Researcher: The target is a KaiB domain-containing protein from Thiosulfativibrio zosterae: MLEMPGVIMYKFRLFYVANKSSESKIAAFKESLQANMIEPWDLELIDVMEKPEIAAENNIFATPTLIRNLPEPVKKLIIDLTKLNDIVLQLTK

The starting binder is a nanobody, numbered sequentially: QVQLQESGGGLVQAGGSLRLSCAASGSTSSIYLSGWYRQAPGKQRELLASINSAGRTKYADSVKDRFTISRDNAKNTVYLQINSLKPEDTAVYYCNSFSWDETLRPEEYWGQGTQVTVSS

Co-folded model of the target and the binder:
Amino acid sequence: MLEMPGVIMYKFRLFYVANKSSESKIAAFKESLQANMIEPWDLELIDVMEKPEIAAENNIFATPTLIRNLPEPVKKLIIDLTKLNDIVLQLTK
Amino acid sequence: QVQLQESGGGLVQAGGSLRLSCAASGSTSSIYLSGWYRQAPGKQRELLASINSAGRTKYADSVKDRFTISRDNAKNTVYLQINSLKPEDTAVYYCNSFSWDETLRPEEYWGQGTQVTVSS
Repeated sequence: MLEMPGVIMYKFRLFYVANKSSESKIAAFKESLQANMIEPWDLELIDVMEKPEIAAENNIFATPTLIRNLPEPVKKLIIDLTKLNDIVLQLTK
Repeated sequence: QVQLQESGGGLVQAGGSLRLSCAASGSTSSIYLSGWYRQAPGKQRELLASINSAGRTKYADSVKDRFTISRDNAKNTVYLQINSLKPEDTAVYYCNSFSWDETLRPEEYWGQGTQVTVSS
């Protein structure tokens, strides 16, 4: 659905380890994206303990790690979910 | 599920103005981004303006001095004010929205469009 001129779709994957602390921080991250993004976006959450093959395919050696697959070029960031404003700014440059 | 219905189009003389409305129904609390597009005959559909759930807006350069997007949350309605209309603004105007489904994945919804015709 992103075939139209002037439309930029952001696609993110967040590789993480699920626990109570990470779940609340991920919810806050989604809220920050929702407030700051003016383009359509999608966030895929990948628990590396449940899907280690996907983590290996993406060379994930630390969590949390965020990959922006779209728009090109692909960006990969080892991130600190306690610093949400820095993350969103880096993802949209 | 979200349903979108555009209204407010019509025939207008050059220099005139119209206010387009995009009324949303259904699971509207999950909408995180709304936009207005247009498509003229023989051309690709183009984004004109966007507004997110926090009220942040963005405009295409071609229209930013003449078009204004706004939202009335009480009515679940997004507006596009289109001023100083020119014959080249003649097109079908569409609204869309992105919302989260039950699995927190984005889904895109479109209205059926409203015709704007600008006569010289």

Modeller: All structures and binding outcomes here are computed, with no experimental measurements behind them.

Researcher: Briefly, what does Trp100His in the binder's CDR3 do to predicted binding?

Modeller: It improves it. Tryptophan rests against target Trp41; the smaller histidine keeps that contact and hydrogen-bonds to its backbone. Binder Tyr32 also gains target Pro40, and binder Leu104 gains target Lys30 and Leu43, suggesting a closer fit. This becomes the running best.

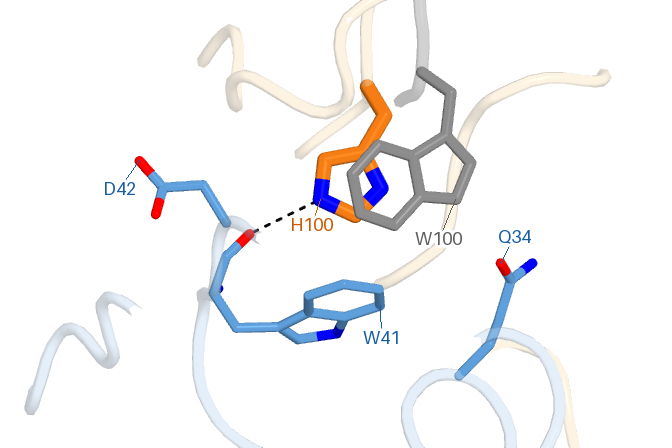
Trp100His near target Gln34, Trp41 and Asp42, with the old side chain gray, the new orange and the target blue. The close-ups each come from a single predicted structure, whose polar contacts are dashed; the text goes by what most predictions agree on, which may be fewer bonds.

Researcher: Were the binder to carry Thr57His in CDR2, how would it fare against the running best?

Modeller: Likely on par, so it isn't kept. Threonine only grazes target Ile38, and histidine finds no lasting partner, although binder Glu108 now meets target Met1.

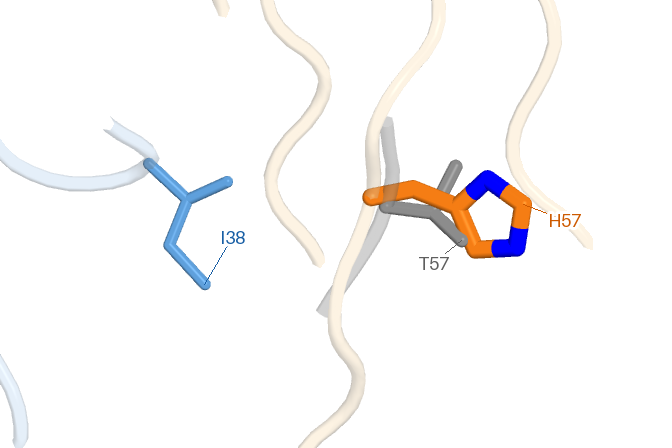
Thr57His near target Ile38.

Researcher: True or false: Phe98Tyr in CDR3 is predicted to loosen binding.

Modeller: False; it is roughly equal. Either ring lies against target Pro40, and the hydroxyl adds no hydrogen bond to the target. Binder Gln44 picks up target Pro5, but Phe98 stays.

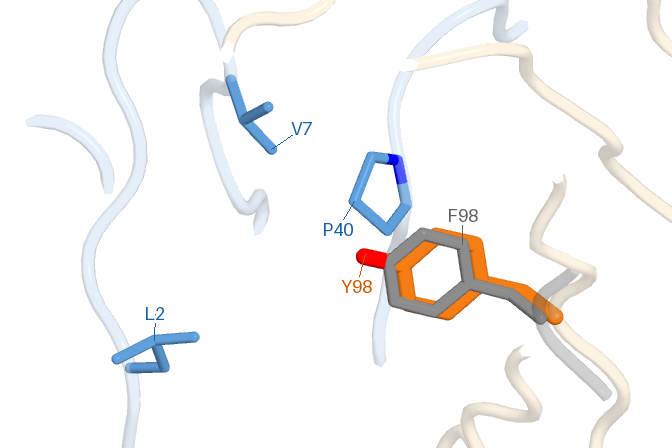
Phe98Tyr with target Leu2, Val7 and Pro40.

Researcher: Is the CDR2 mutant Lys58Val better, worse or the same?

Modeller: Worse, by prediction. Valine retains lysine's contact with target Ile38 but cannot form its salt bridge to target Glu39. Binder Ser50 and Asn52 also lose Ile38, so both charge pairing and packing may matter. Lys58 stays.

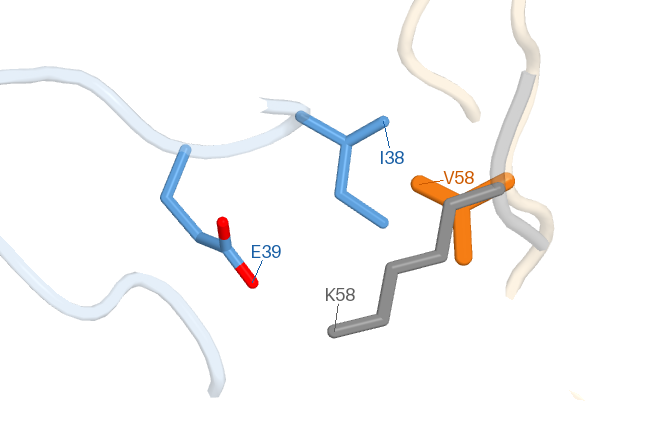
Lys58Val with target Ile38 and Glu39.

Researcher: Does Leu104Asn in CDR3 make a better binder than the running best?

Modeller: No, they are modelled as on par. Leucine sits against target Lys30 and Leu43, whereas asparagine merely brushes those and Asp42. That packing appears dispensable, though Leu104 remains.

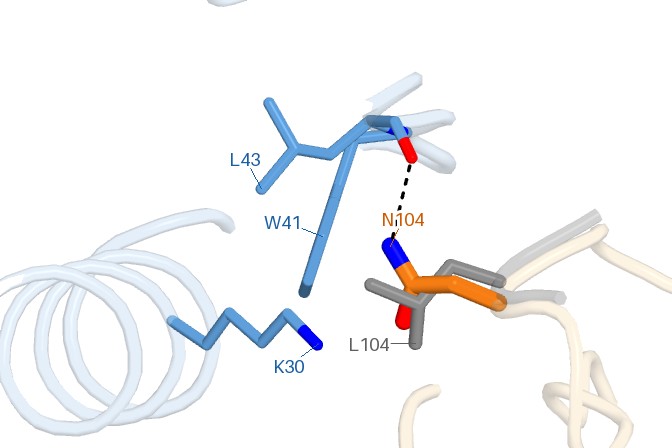
Leu104Asn with target Lys30, Trp41 and Leu43.

Researcher: Leu33Thr in CDR1: what happens to binding?

Modeller: It is predicted to suffer, so Leu33 stays. Leucine covers the target's Ile38, Glu39 and Pro40 loop. Threonine hydrogen-bonds to the Ile38 backbone but packs only against Pro40. Binder Ser50 and Asn52 lose Ile38, while binder Arg56 gains it. The new bond apparently cannot replace the hydrophobic coverage.

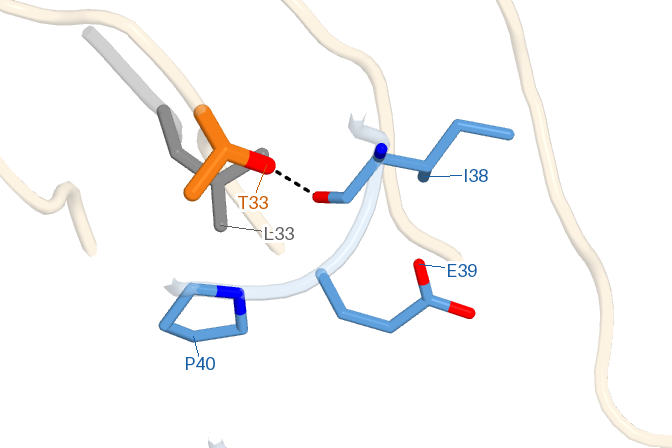
Leu33Thr with target Ile38, Glu39 and Pro40.

Researcher: How would the binder fare with His100Tyr?

Modeller: Likely worse than the running best, which keeps histidine. Tyrosine loses the backbone bond and packing at target Trp41 and settles nowhere else on the target. Binder Tyr32 and Pro106 lose target Pro40 and Met9, respectively. Like tryptophan, it may be too bulky.

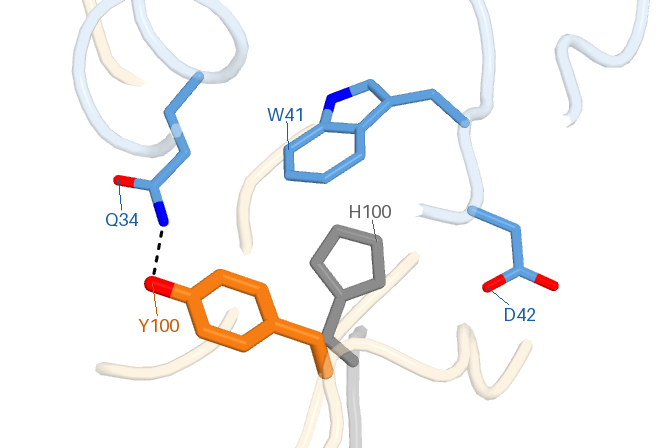
His100Tyr near target Gln34, Trp41 and Asp42.

Researcher: True or false: the Leu33Lys mutant is expected to bind less tightly.

Modeller: True, by a wide margin, and it is dropped. No reliable bound arrangement emerges, so its contacts are unknown. Plausibly, burying a charge where leucine meets target Ile38 and Pro40 is costly, even with target Glu39 nearby.

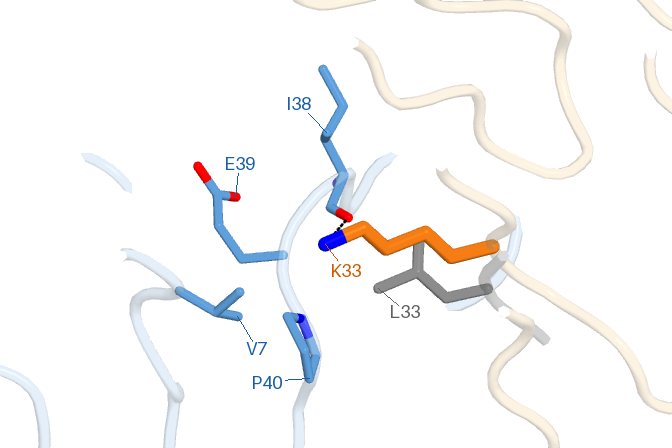
Leu33Lys with target Val7, Ile38, Glu39 and Pro40.

Researcher: Is Ser50Ala in CDR2 better, worse or the same?

Modeller: The same, in the predictions. Both small side chains touch target Ile38, so the hydroxyl seems unnecessary. Binder Gln44 gains target Pro5, but Ser50 is retained.

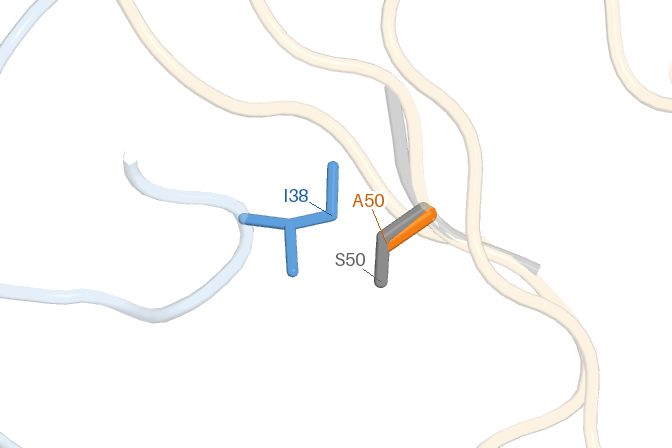
Ser50Ala beside target Ile38.

Researcher: Would His100Asn beat the running best?

Modeller: No, they are predicted to be level, and histidine stays. Asparagine contacts target Trp41 without the backbone bond, and binder Tyr32 and Pro106 again lose target Pro40 and Met9. Those losses alone therefore don't explain tyrosine's result. A compact side chain that still reaches Trp41 seems to matter more.

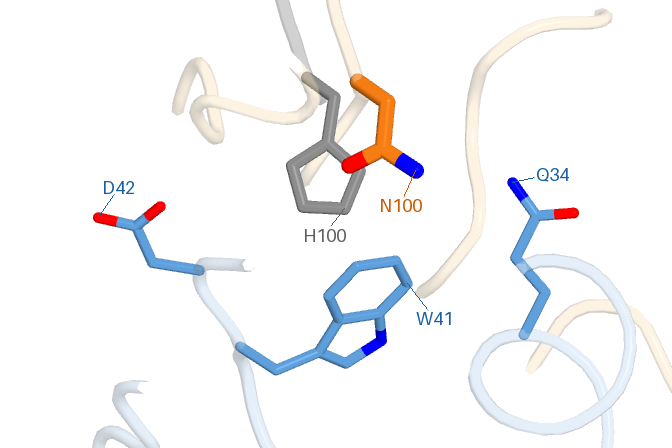
His100Asn near target Gln34, Trp41 and Asp42.

Researcher: Briefly, Leu104Pro and binding?

Modeller: No predicted effect, and it isn't adopted. Proline gives up target Lys30 and Leu43 and just skims target Asp42. As with asparagine, losing leucine's packing seems to cost little.

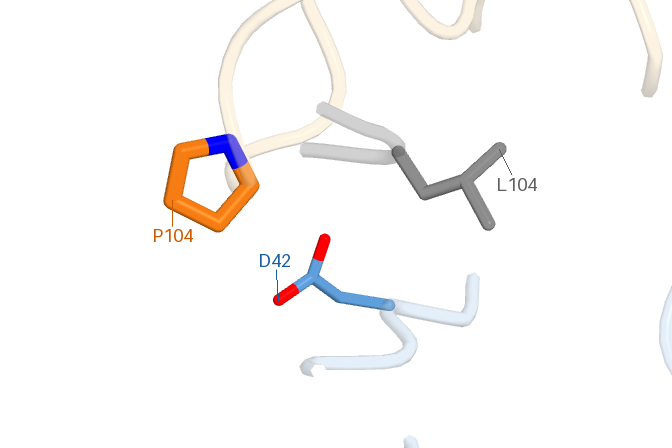
Leu104Pro near target Asp42, with the old binder laid onto the new pose.

Researcher: If CDR2 carried Arg56Asn, how would the binder compare?

Modeller: Likely on par. Arginine's hydrogen bond to target Asn36 gives way to one with the backbone of target Ala35, in the same helix. It looks like an even trade, and Arg56 stays.

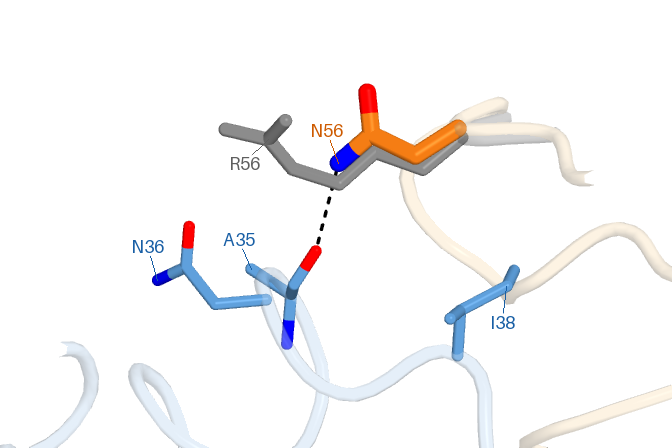
Arg56Asn with target Ala35, Asn36 and Ile38.

Researcher: True or false: Arg105His in CDR3 weakens predicted binding.

Modeller: False; it is predicted to bind more tightly and becomes the running best. Arginine forms a salt bridge with target Asp42, while histidine hydrogen-bonds to that residue and lies against it. A snug, shorter side chain may suit this strand better than a long, flexible charged one.

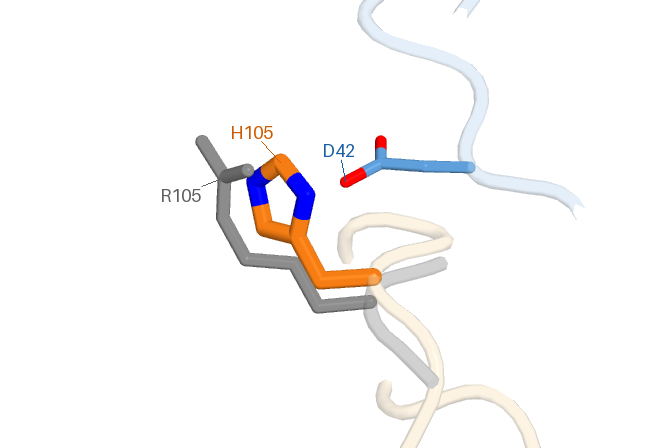
Arg105His beside target Asp42.

Researcher: With His105 in place, is Lys58Val better, worse or the same?

Modeller: Again predicted worse, and not kept. Valine holds target Ile38 but forfeits the Glu39 salt bridge. Binder Tyr37, Leu47 and Ser50 lose target Met4, Val7 and Ile38, respectively, though binder Arg56 gains packing on target Asn36. The repeat supports a role for lysine's charge and reach.

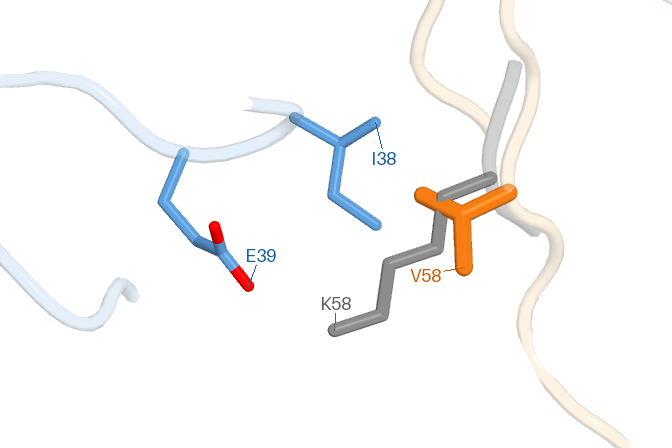
Lys58Val with target Ile38 and Glu39.

Researcher: Does Tyr32Ile in CDR1 give a better binder?

Modeller: No, the two are computed to be on par. Tyrosine contacts target Gln34, Pro40 and Trp41 and bonds to the Trp41 backbone. Isoleucine keeps only the Trp41 packing, and binder Leu47 loses target Val7. The contacts don't explain why this is tolerated. Tyr32 stays.

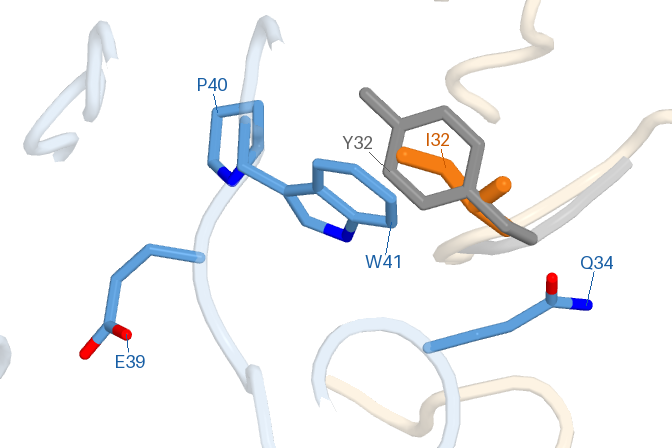
Tyr32Ile with target Gln34, Glu39, Pro40 and Trp41.

Researcher: What does Leu33Phe do to binding?

Modeller: It impairs predicted binding greatly and is discarded. Phenylalanine touches the same target residues, Ile38, Glu39 and Pro40, but its surroundings shift. Binder Leu47 and Ser50 lose target Val7 and Ile38, and binder Leu104 loses its backbone bond to target Leu43. Binder Ser53 and Phe98 gain target Gln34 and Met9. The ring probably distorts the fit, so hydrophobicity alone seems insufficient.

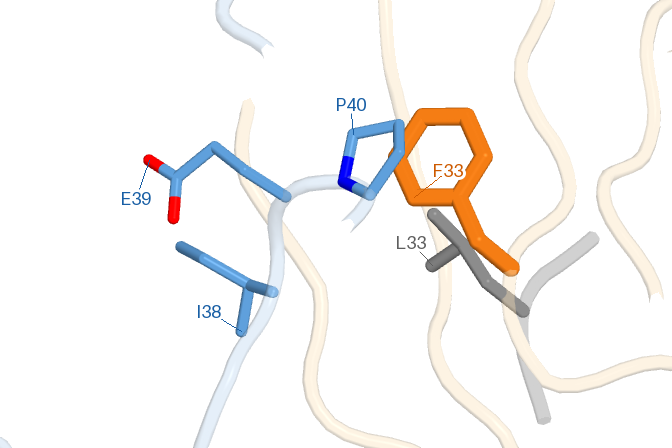
Leu33Phe with target Ile38, Glu39 and Pro40.

Researcher: Were CDR3 to carry Pro106Ser, how would the binder fare?

Modeller: Likely better, making it the running best. Proline lies against target Met9, Trp41 and Asp42. Serine instead hydrogen-bonds to the Trp41 backbone and engages Asp42 through both backbone and side chain. Its hydroxyl and backbone NH, which proline lacks, probably suit this strand edge, even though binder His105 loses its bond to Asp42.

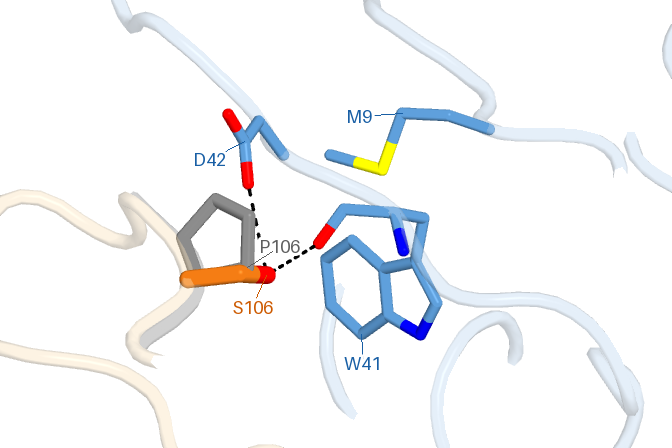
Pro106Ser with target Met9, Trp41 and Asp42.

Researcher: True or false: Glu102Asp in CDR3 is expected to reduce affinity.

Modeller: False; predicted binding is about equal. Neither acid makes lasting contact with the target, and the charge is unchanged. Glu102 stays.

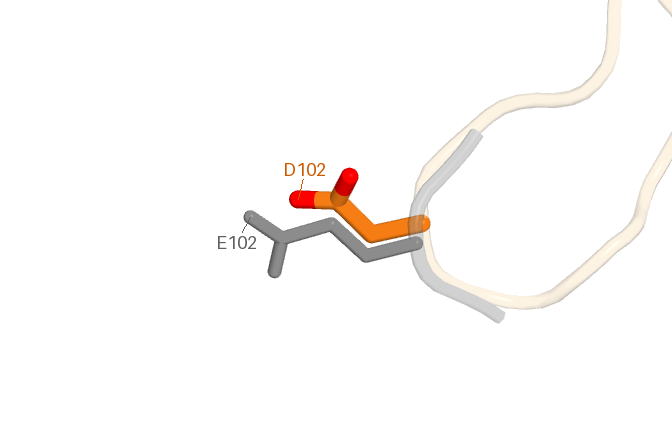
Glu102Asp, with no target residue close enough to draw.

Researcher: On this running best, is Phe98Tyr better, worse or the same?

Modeller: The same, by prediction. Tyrosine keeps target Pro40 and also reaches target Leu2, without evident benefit, so phenylalanine remains.

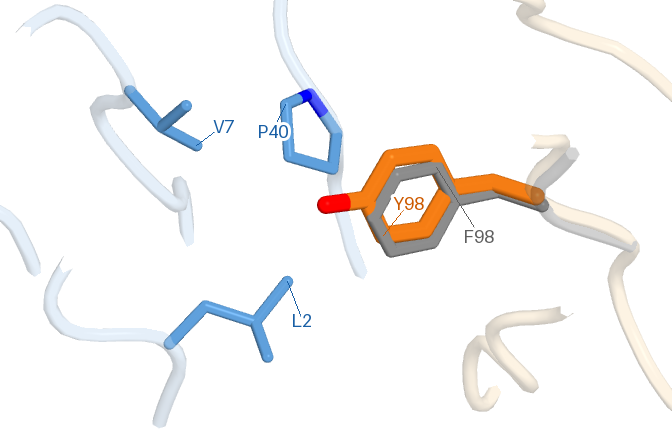
Phe98Tyr with target Leu2, Val7 and Pro40.

Researcher: Which design is best overall?

Modeller: The one carrying Trp100His, Arg105His and Pro106Ser, all in CDR3. It is predicted to bind far better than the start, with a confidently modelled interface: QVQLQESGGGLVQAGGSLRLSCAASGSTSSIYLSGWYRQAPGKQRELLASINSAGRTKYADSVKDRFTISRDNAKNTVYLQINSLKPEDTAVYYCNSFSHDETLHSEEYWGQGTQVTVSS

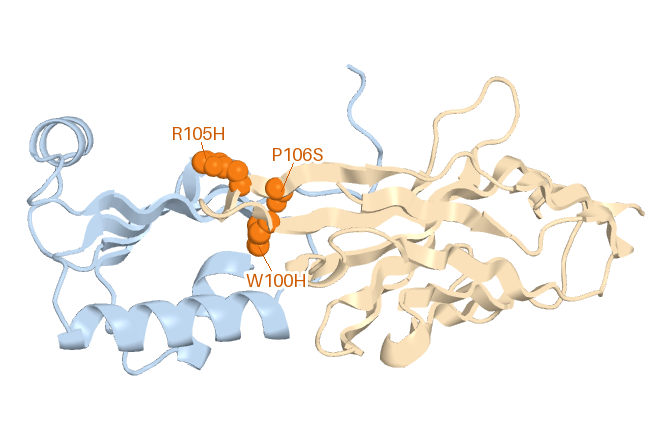
The final complex, target pale blue and binder pale orange, with side chains that differ from the start as orange spheres.

Researcher: What does this target want from a binder?

Modeller: At the target's Ile38 to Pro40 loop, the predictions favor a medium-sized aliphatic residue, binder Leu33, and a long positive one, binder Lys58, pairing with target Glu39. Along the target's Trp41 and Asp42 strand, they favor compact polar side chains: histidine or asparagine at binder position 100, histidine at 105 and a hydrogen-bonding serine at 106.

Binder Asn52, Ser53 and Ala54 meet the target around Gln34 and Ala35, while framework Tyr37, Arg45, Leu47 and Trp110 cover target Met4 and Val7, though none of these is tested by mutation. Binder positions 32, 50, 56, 57, 98, 102 and 104 tolerate the substitutions tried.

The predictions argue against threonine and especially lysine or phenylalanine at binder position 33, large aromatics at 100, and giving up the lysine at 58.